Researcher: The target is an ATP-cone domain-containing protein, possibly just one domain of it. Where does our antibody Fv sit?

Modeller: On a largely helical, highly charged surface that includes a loop and a short strand. All structures and outcomes here are computed, so any statement about binding is a prediction rather than a measurement.

Researcher: The target sequence is: MPKTVIKKDGRKEPFIKEKIVVSAVKSGASVEVARDIAEKIEEHPKDEIKTLWIRKQVSDELKLHNPDWLKRWYSYDKNVKRLHKYGY

The starting Fv, numbered sequentially along each chain, is: VH: QVQLQQSGAELVRPGTSVKVSCKASGYDFYFNYMEWIKQRPGQGLEWIGVIDPYEDYINYNEKFRVKATLTADKSSSTAYMQLSSLTSDDSAVYFCARWTDRYWGQGTLVTVSA VL: DIVMTQAAPSVPVTPGESVSISCRSSKSLEKEKGTNRLFWFLQRPGQSPQVLIYRASNRASGVPDRFSGSGSGTAFTLRISRVEAEDVGVYYCMQSLEGPYTFGSGTRLEIK

The predicted pose of the binder on its target:
């Protein structure tokens, strides 16, 4: 069960499932789909997980549901992560 | 299209080792864990363990921690399971499966025979 | 380890009818209220298992809506309405709450 997220630069933060939910909803997913994605990631067998792994799982799930959600996800990834903290 | 192609059937002798392969295609091998499952004829399914090919993390079912060794080759997108000190109890079909969505390979029959 | 029990080793059914397959766990599979870490798989003759249901009640992609999962805690049910010939096989439950993941012994669906 995840407890810690390892950021790209090696920093460690608490795992917060709701960050995944918020990120997915902002990409266009319904709350139900967003929670389904977050619960799948929470089933992860390791206590520490990489933010890159989380981002990959979210993007794959968004693509499966709606390619337009994936486009919005990449827009957030490109702009938001460069400028300030936002989810994972 | 996701595919998990396992190596062919093995007929091996007791006391030897065997290595089963699982070649992945159609997805990012680095970002998807691979698990292994044993099915003996007429019996249920037993979970062997999972490997993270990105960080070489492995979590074994304690029952199999000595019997099985899980590895992965990132350059060929192939996961491996080696079974050591084979006995008749190791005769089974062995499956690889992608952990995230439980997509299974076709299985590899291992027969241990004197 | 969590023990998964499927009390019925086989269930005969007439095509077009409905059937229920039961699974019980030795420990509650509820991670959080409403979230149960249980899978249902089908292994058709000569094939590898395929996932039908995840987290007790969610159908996997491509699975017909005549398959439904229900239950919580320690008792779970897979329902198959309007059974078809292609539904023949062995049905397994699996818990994913704690490692090692464990399976039920399977329930064979037989069409008469």

The first round changes VH Thr100 to His in CDR-H3. The threonine only grazes target Trp53 and Gln57. What happens?

Modeller: The predicted effect is negative. No reliable pose emerges, so the cause is unclear, and we keep the parent sequence, meaning the best design so far.

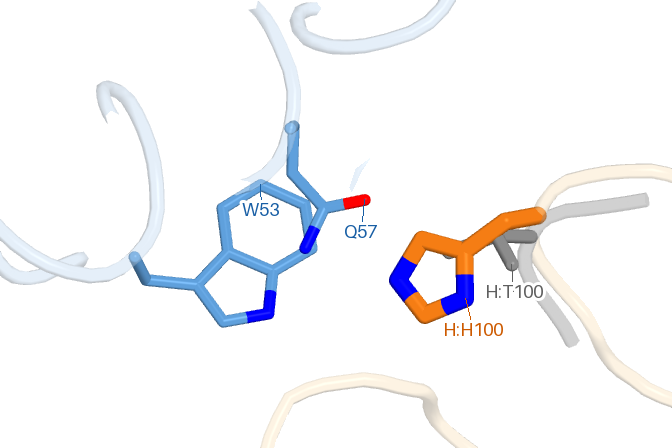
VH Thr100 to His near target Trp53 and Gln57, with the old side chain gray, the new one orange and target residues blue. Each close-up shows one of several predicted models, with close polar atoms joined by dashes; some don't hold up in repeat predictions, and the text doesn't count them.

Researcher: What about VL Asn58 to Asp, in CDR-L2? The asparagine brushes target Asp36.

Modeller: It scores below the parent sequence and is dropped. The pose is uncertain, though two neighbouring carboxylates could repel each other.

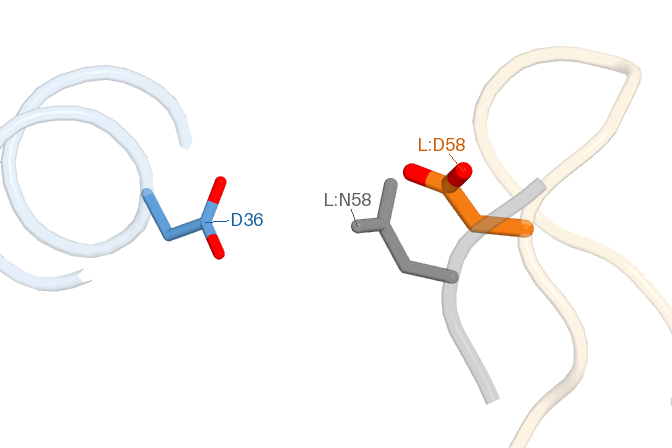
VL Asn58 to Asp beside target Asp36.

Researcher: In the same loop, VL Arg55 forms salt bridges with target Asp36 and Glu43, hydrogen-bonds to the Asp36 backbone and rests against Glu39. And Arg55 to Lys?

Modeller: That is expected to reduce affinity, so arginine stays. The variant cannot be placed reliably. Lysine keeps the charge, but probably cannot reach several partners as the broad guanidinium group does.

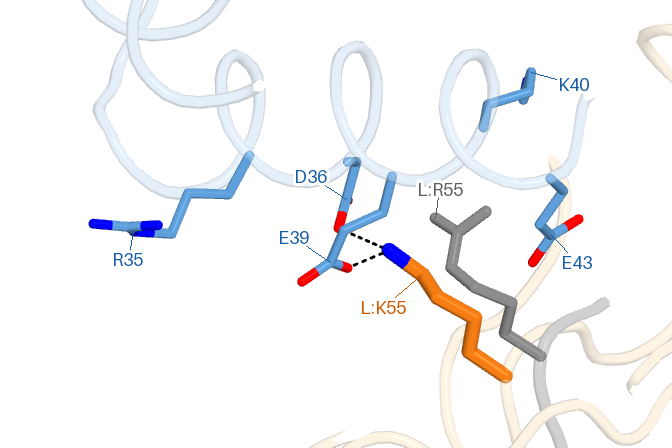
VL Arg55 to Lys among target Arg35, Asp36, Glu39, Lys40 and Glu43.

Researcher: Take VH Asp28 to Trp, in CDR-H1. The aspartate lies against target Lys56 in a salt bridge.

Modeller: The predicted effect is negative, and aspartate remains. There is no trustworthy pose, but losing the charge pair is a plausible cost.

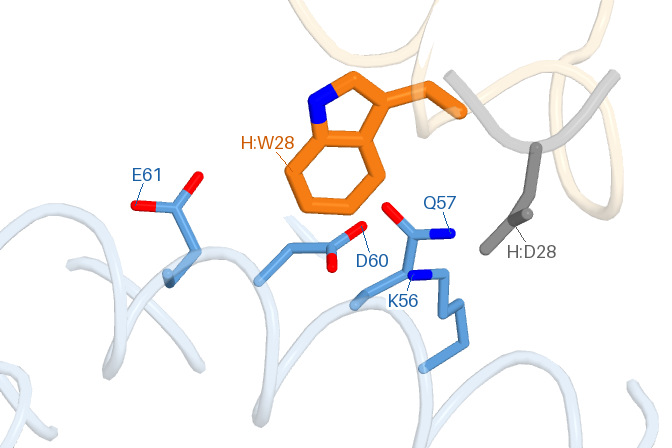
VH Asp28 to Trp, overlaid on the earlier design's pose, with target Lys56, Gln57, Asp60 and Glu61.

Researcher: And VL Thr35 to Val, in CDR-L1, where threonine makes only glancing contact with target Glu39?

Modeller: Valine is expected to enhance affinity and joins the parent sequence. It nestles against Glu39. Exchanging a hydroxyl for a methyl probably suits the nonpolar stem of that glutamate.

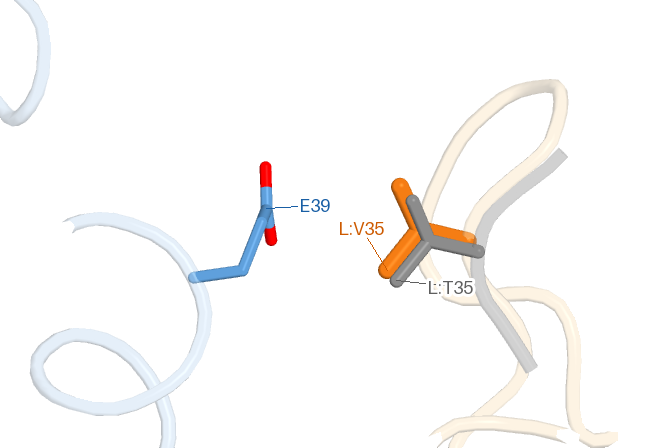
VL Thr35 to Val beside target Glu39.

Researcher: How does VH Thr100 to Pro fare? The threonine still just skims target Trp53 and Gln57.

Modeller: It scores far below the parent sequence and is discarded. Without a dependable pose, I can only suggest that proline's constrained backbone distorts CDR-H3.

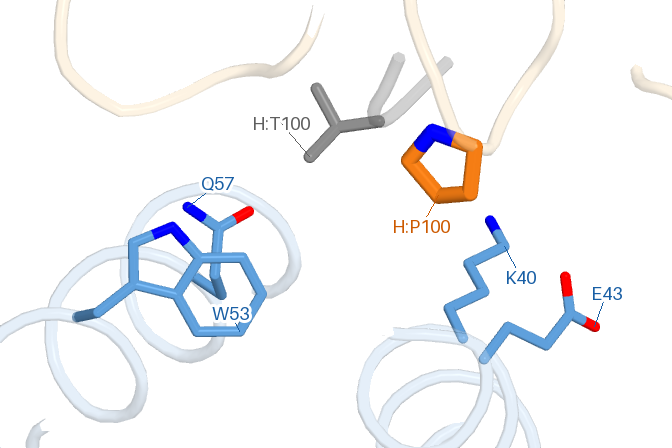
VH Thr100 to Pro with target Lys40, Glu43, Trp53 and Gln57.

Researcher: In CDR-H2, VH Tyr57 leans on target Lys46. What does Tyr57 to Glu do?

Modeller: The predicted effect is negative, so tyrosine stays. Glutamate forms a salt bridge with Lys46, but VH Glu55 loses its own. The replacement seems merely to move a charge pair while giving up the ring.

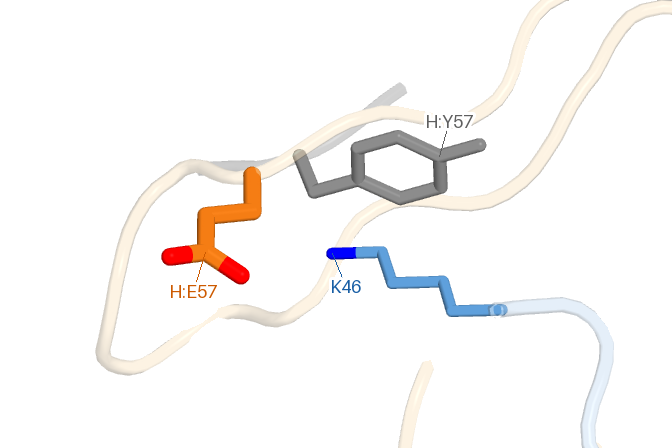
VH Tyr57 to Glu beside target Lys46.

Researcher: Consider VH Tyr33 to Pro, in CDR-H1. The tyrosine hydrogen-bonds to target His44 and presses against His44, Pro45 and Trp53.

Modeller: This scores above the parent sequence and is carried forward. Proline itself hardly reaches His44 and Trp53, but its neighbours rearrange. VH Asp52 gains a hydrogen bond to His44, VH Tyr54 meets Trp53, and VH Glu55 gains a backbone hydrogen bond with Lys46.

Lost are the Asp52 salt bridge to Lys46, the Glu55 salt bridge to Lys50, and contact between VH Phe31 and target Leu52. The benefit probably comes from CDR-H2 settling differently.

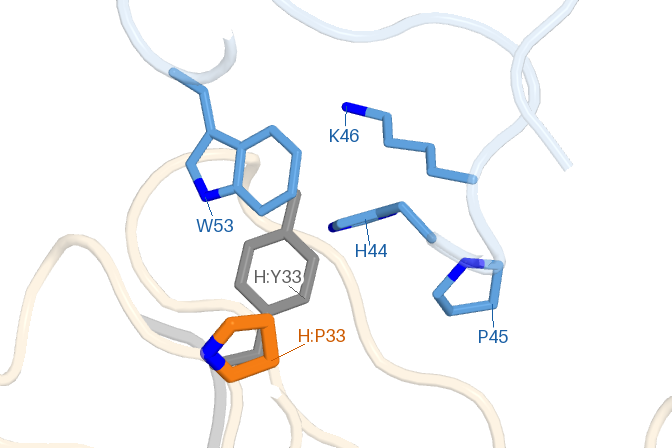
VH Tyr33 to Pro with target His44, Pro45, Lys46 and Trp53.

Researcher: Nearby, VH Phe31 rests on target Lys56 and makes backbone hydrogen bonds with Trp53 and Gln57. What about Phe31 to Val?

Modeller: It is expected to reduce affinity sharply, and we keep phenylalanine. The pose is unresolved, but a short, branched side chain may neither cover Lys56 nor hold the backbone in position.

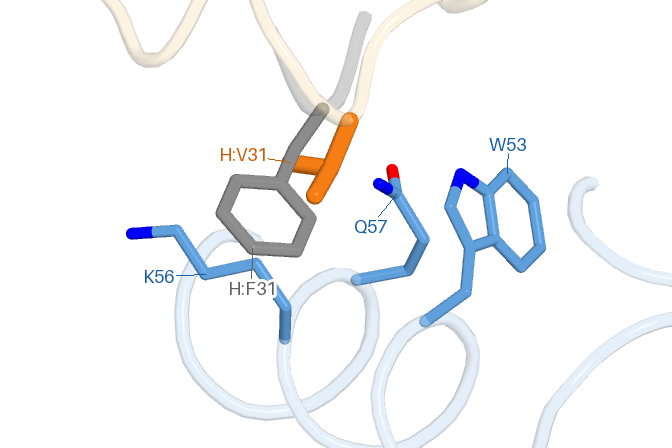
VH Phe31 to Val with target Trp53, Lys56 and Gln57.

Researcher: And VH Pro33 to Thr, given proline's faint contact with target His44 and Trp53?

Modeller: The predicted effect is strongly negative, so proline stays. Threonine only brushes His44, VH Trp99 loses contact with His44 and Pro45, and VH Glu55 leaves Ile49. Smallness alone seems insufficient here, and proline's rigid shape may be what organises the neighbours.

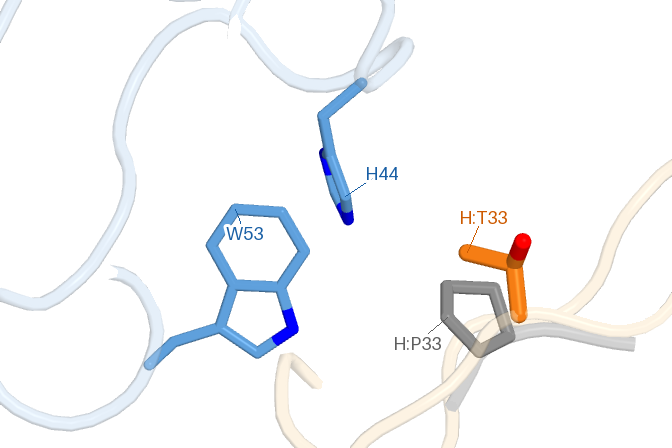
VH Pro33 to Thr near target His44 and Trp53.

Researcher: VH Tyr57 now lies against both target Pro45 and Lys46. How does Tyr57 to Glu do in this setting?

Modeller: It scores far below the parent sequence and is rejected. No firm pose is available, but the ring may matter more now that it also covers Pro45.

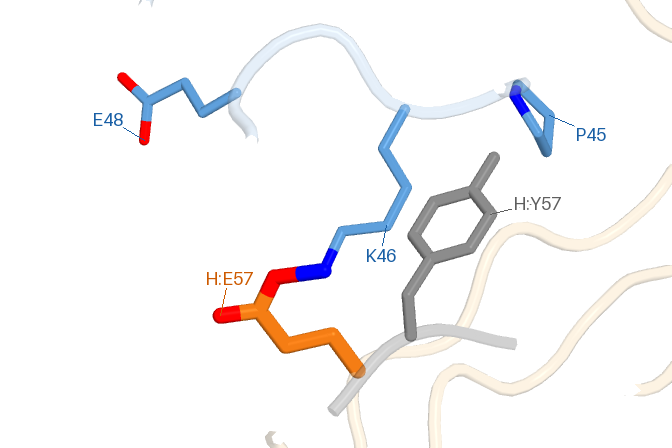
VH Tyr57 to Glu with target Pro45, Lys46 and Glu48.

Researcher: What if that same ring over Pro45 and Lys46 gives way to a neutral residue, VH Tyr57 to Gln?

Modeller: A large drop in affinity is expected, so tyrosine remains. This pose is also uncertain. Since an uncharged replacement suffers too, the missing ring is a likelier cause than charge.

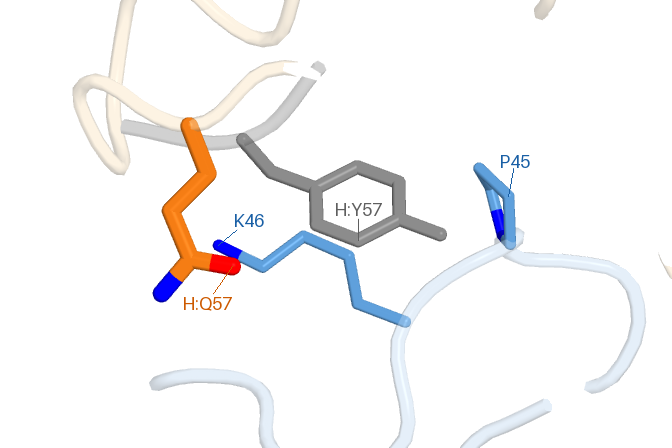
VH Tyr57 to Gln with target Pro45 and Lys46.

Researcher: Also in CDR-H2, VH Tyr54 contacts target Lys50 and Trp53, with a backbone hydrogen bond to Lys50. What about Tyr54 to Leu?

Modeller: The predicted effect is strongly negative, and leucine is set aside. It still touches Trp53 but loses Lys50, while VH Glu55 loses Ile49. Spanning both the lysine and the tryptophan may take an aromatic ring.

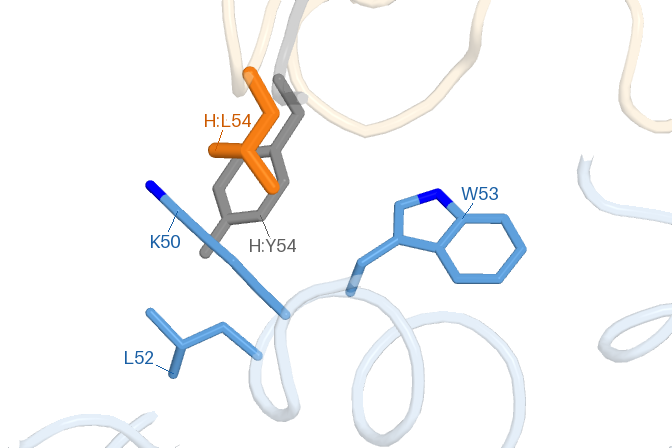
VH Tyr54 to Leu with target Lys50, Leu52 and Trp53.

Researcher: VH Thr100 now sits at the fringe of target Lys40 and Gln57. What does Thr100 to His do here?

Modeller: It is expected to enhance affinity and enters the parent sequence. Histidine lies against Glu43 and hydrogen-bonds to it. VH Trp99 trades Pro45 for Lys40, and VH Arg102 gains a salt bridge with Glu61, though it also approaches the like-charged Lys40.

This replacement scored below the starting design in the first round. VL Val35 and VH Pro33 have arrived since, and the adjusted interface may bring Glu43 within reach.

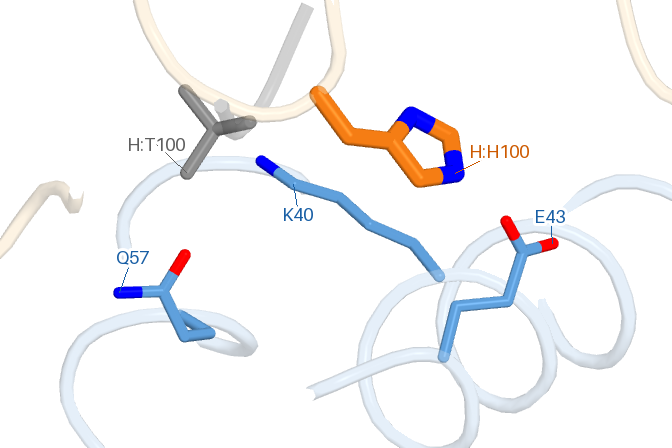
VH Thr100 to His with target Lys40, Glu43 and Gln57.

Researcher: With VH His100 present, and VH Tyr57 still against target Pro45 and Lys46, how does Tyr57 to Gln fare?

Modeller: It scores far below the parent sequence, which stands. Glutamine keeps Lys46 but not Pro45. VH Val50 and Trp99 pick up Pro45, and VH Phe31 meets Trp53, but VH Glu55 loses Ile49 and its hydrogen bonds with Lys46 and Lys50. The ring probably helps seat the whole loop.

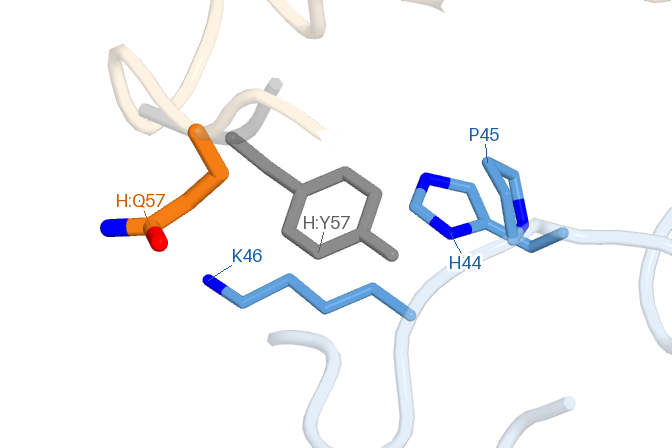
VH Tyr57 to Gln with target His44, Pro45 and Lys46.

Researcher: Which design is best overall?

Modeller: The one combining VL Thr35 to Val, VH Tyr33 to Pro and VH Thr100 to His. It scores far above the start, with a confidently predicted interface.

Its sequence is: VH: QVQLQQSGAELVRPGTSVKVSCKASGYDFYFNPMEWIKQRPGQGLEWIGVIDPYEDYINYNEKFRVKATLTADKSSSTAYMQLSSLTSDDSAVYFCARWHDRYWGQGTLVTVSA VL: DIVMTQAAPSVPVTPGESVSISCRSSKSLEKEKGVNRLFWFLQRPGQSPQVLIYRASNRASGVPDRFSGSGSGTAFTLRISRVEAEDVGVYYCMQSLEGPYTFGSGTRLEIK

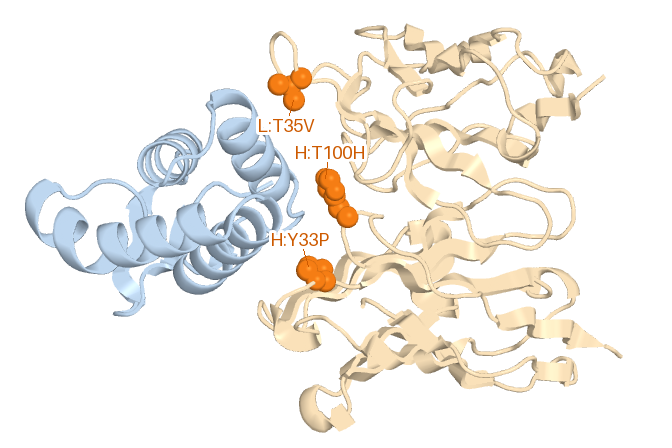
The final complex, with the target pale blue, the binder pale orange and side chains that differ from the start as orange spheres.

Researcher: So what does this target want from a binder?

Modeller: The predictions favor aromatic rings against its lysines and nearby nonpolar surfaces: VH Phe31 on Lys56, VH Tyr54 on Lys50 and Trp53, and VH Tyr57 on Pro45 and Lys46. VH Trp99, never varied, covers Lys40, Glu43, His44 and Trp53.

They also favor matched charges, with VL Arg55 bridging target Asp36 and Glu43, and VH Asp28 facing Lys56. Nonpolar valine suits VL position 35 beside Glu39, and proline suits VH position 33. With those two in place, VH His100 supplies a hydrogen bond to Glu43.

They argue against removing the rings at VH 31, 54 and 57, even for a salt bridge, and against lysine at VL 55, an acid beside target Asp36, tryptophan at VH 28, threonine at VH 33 or proline at VH 100.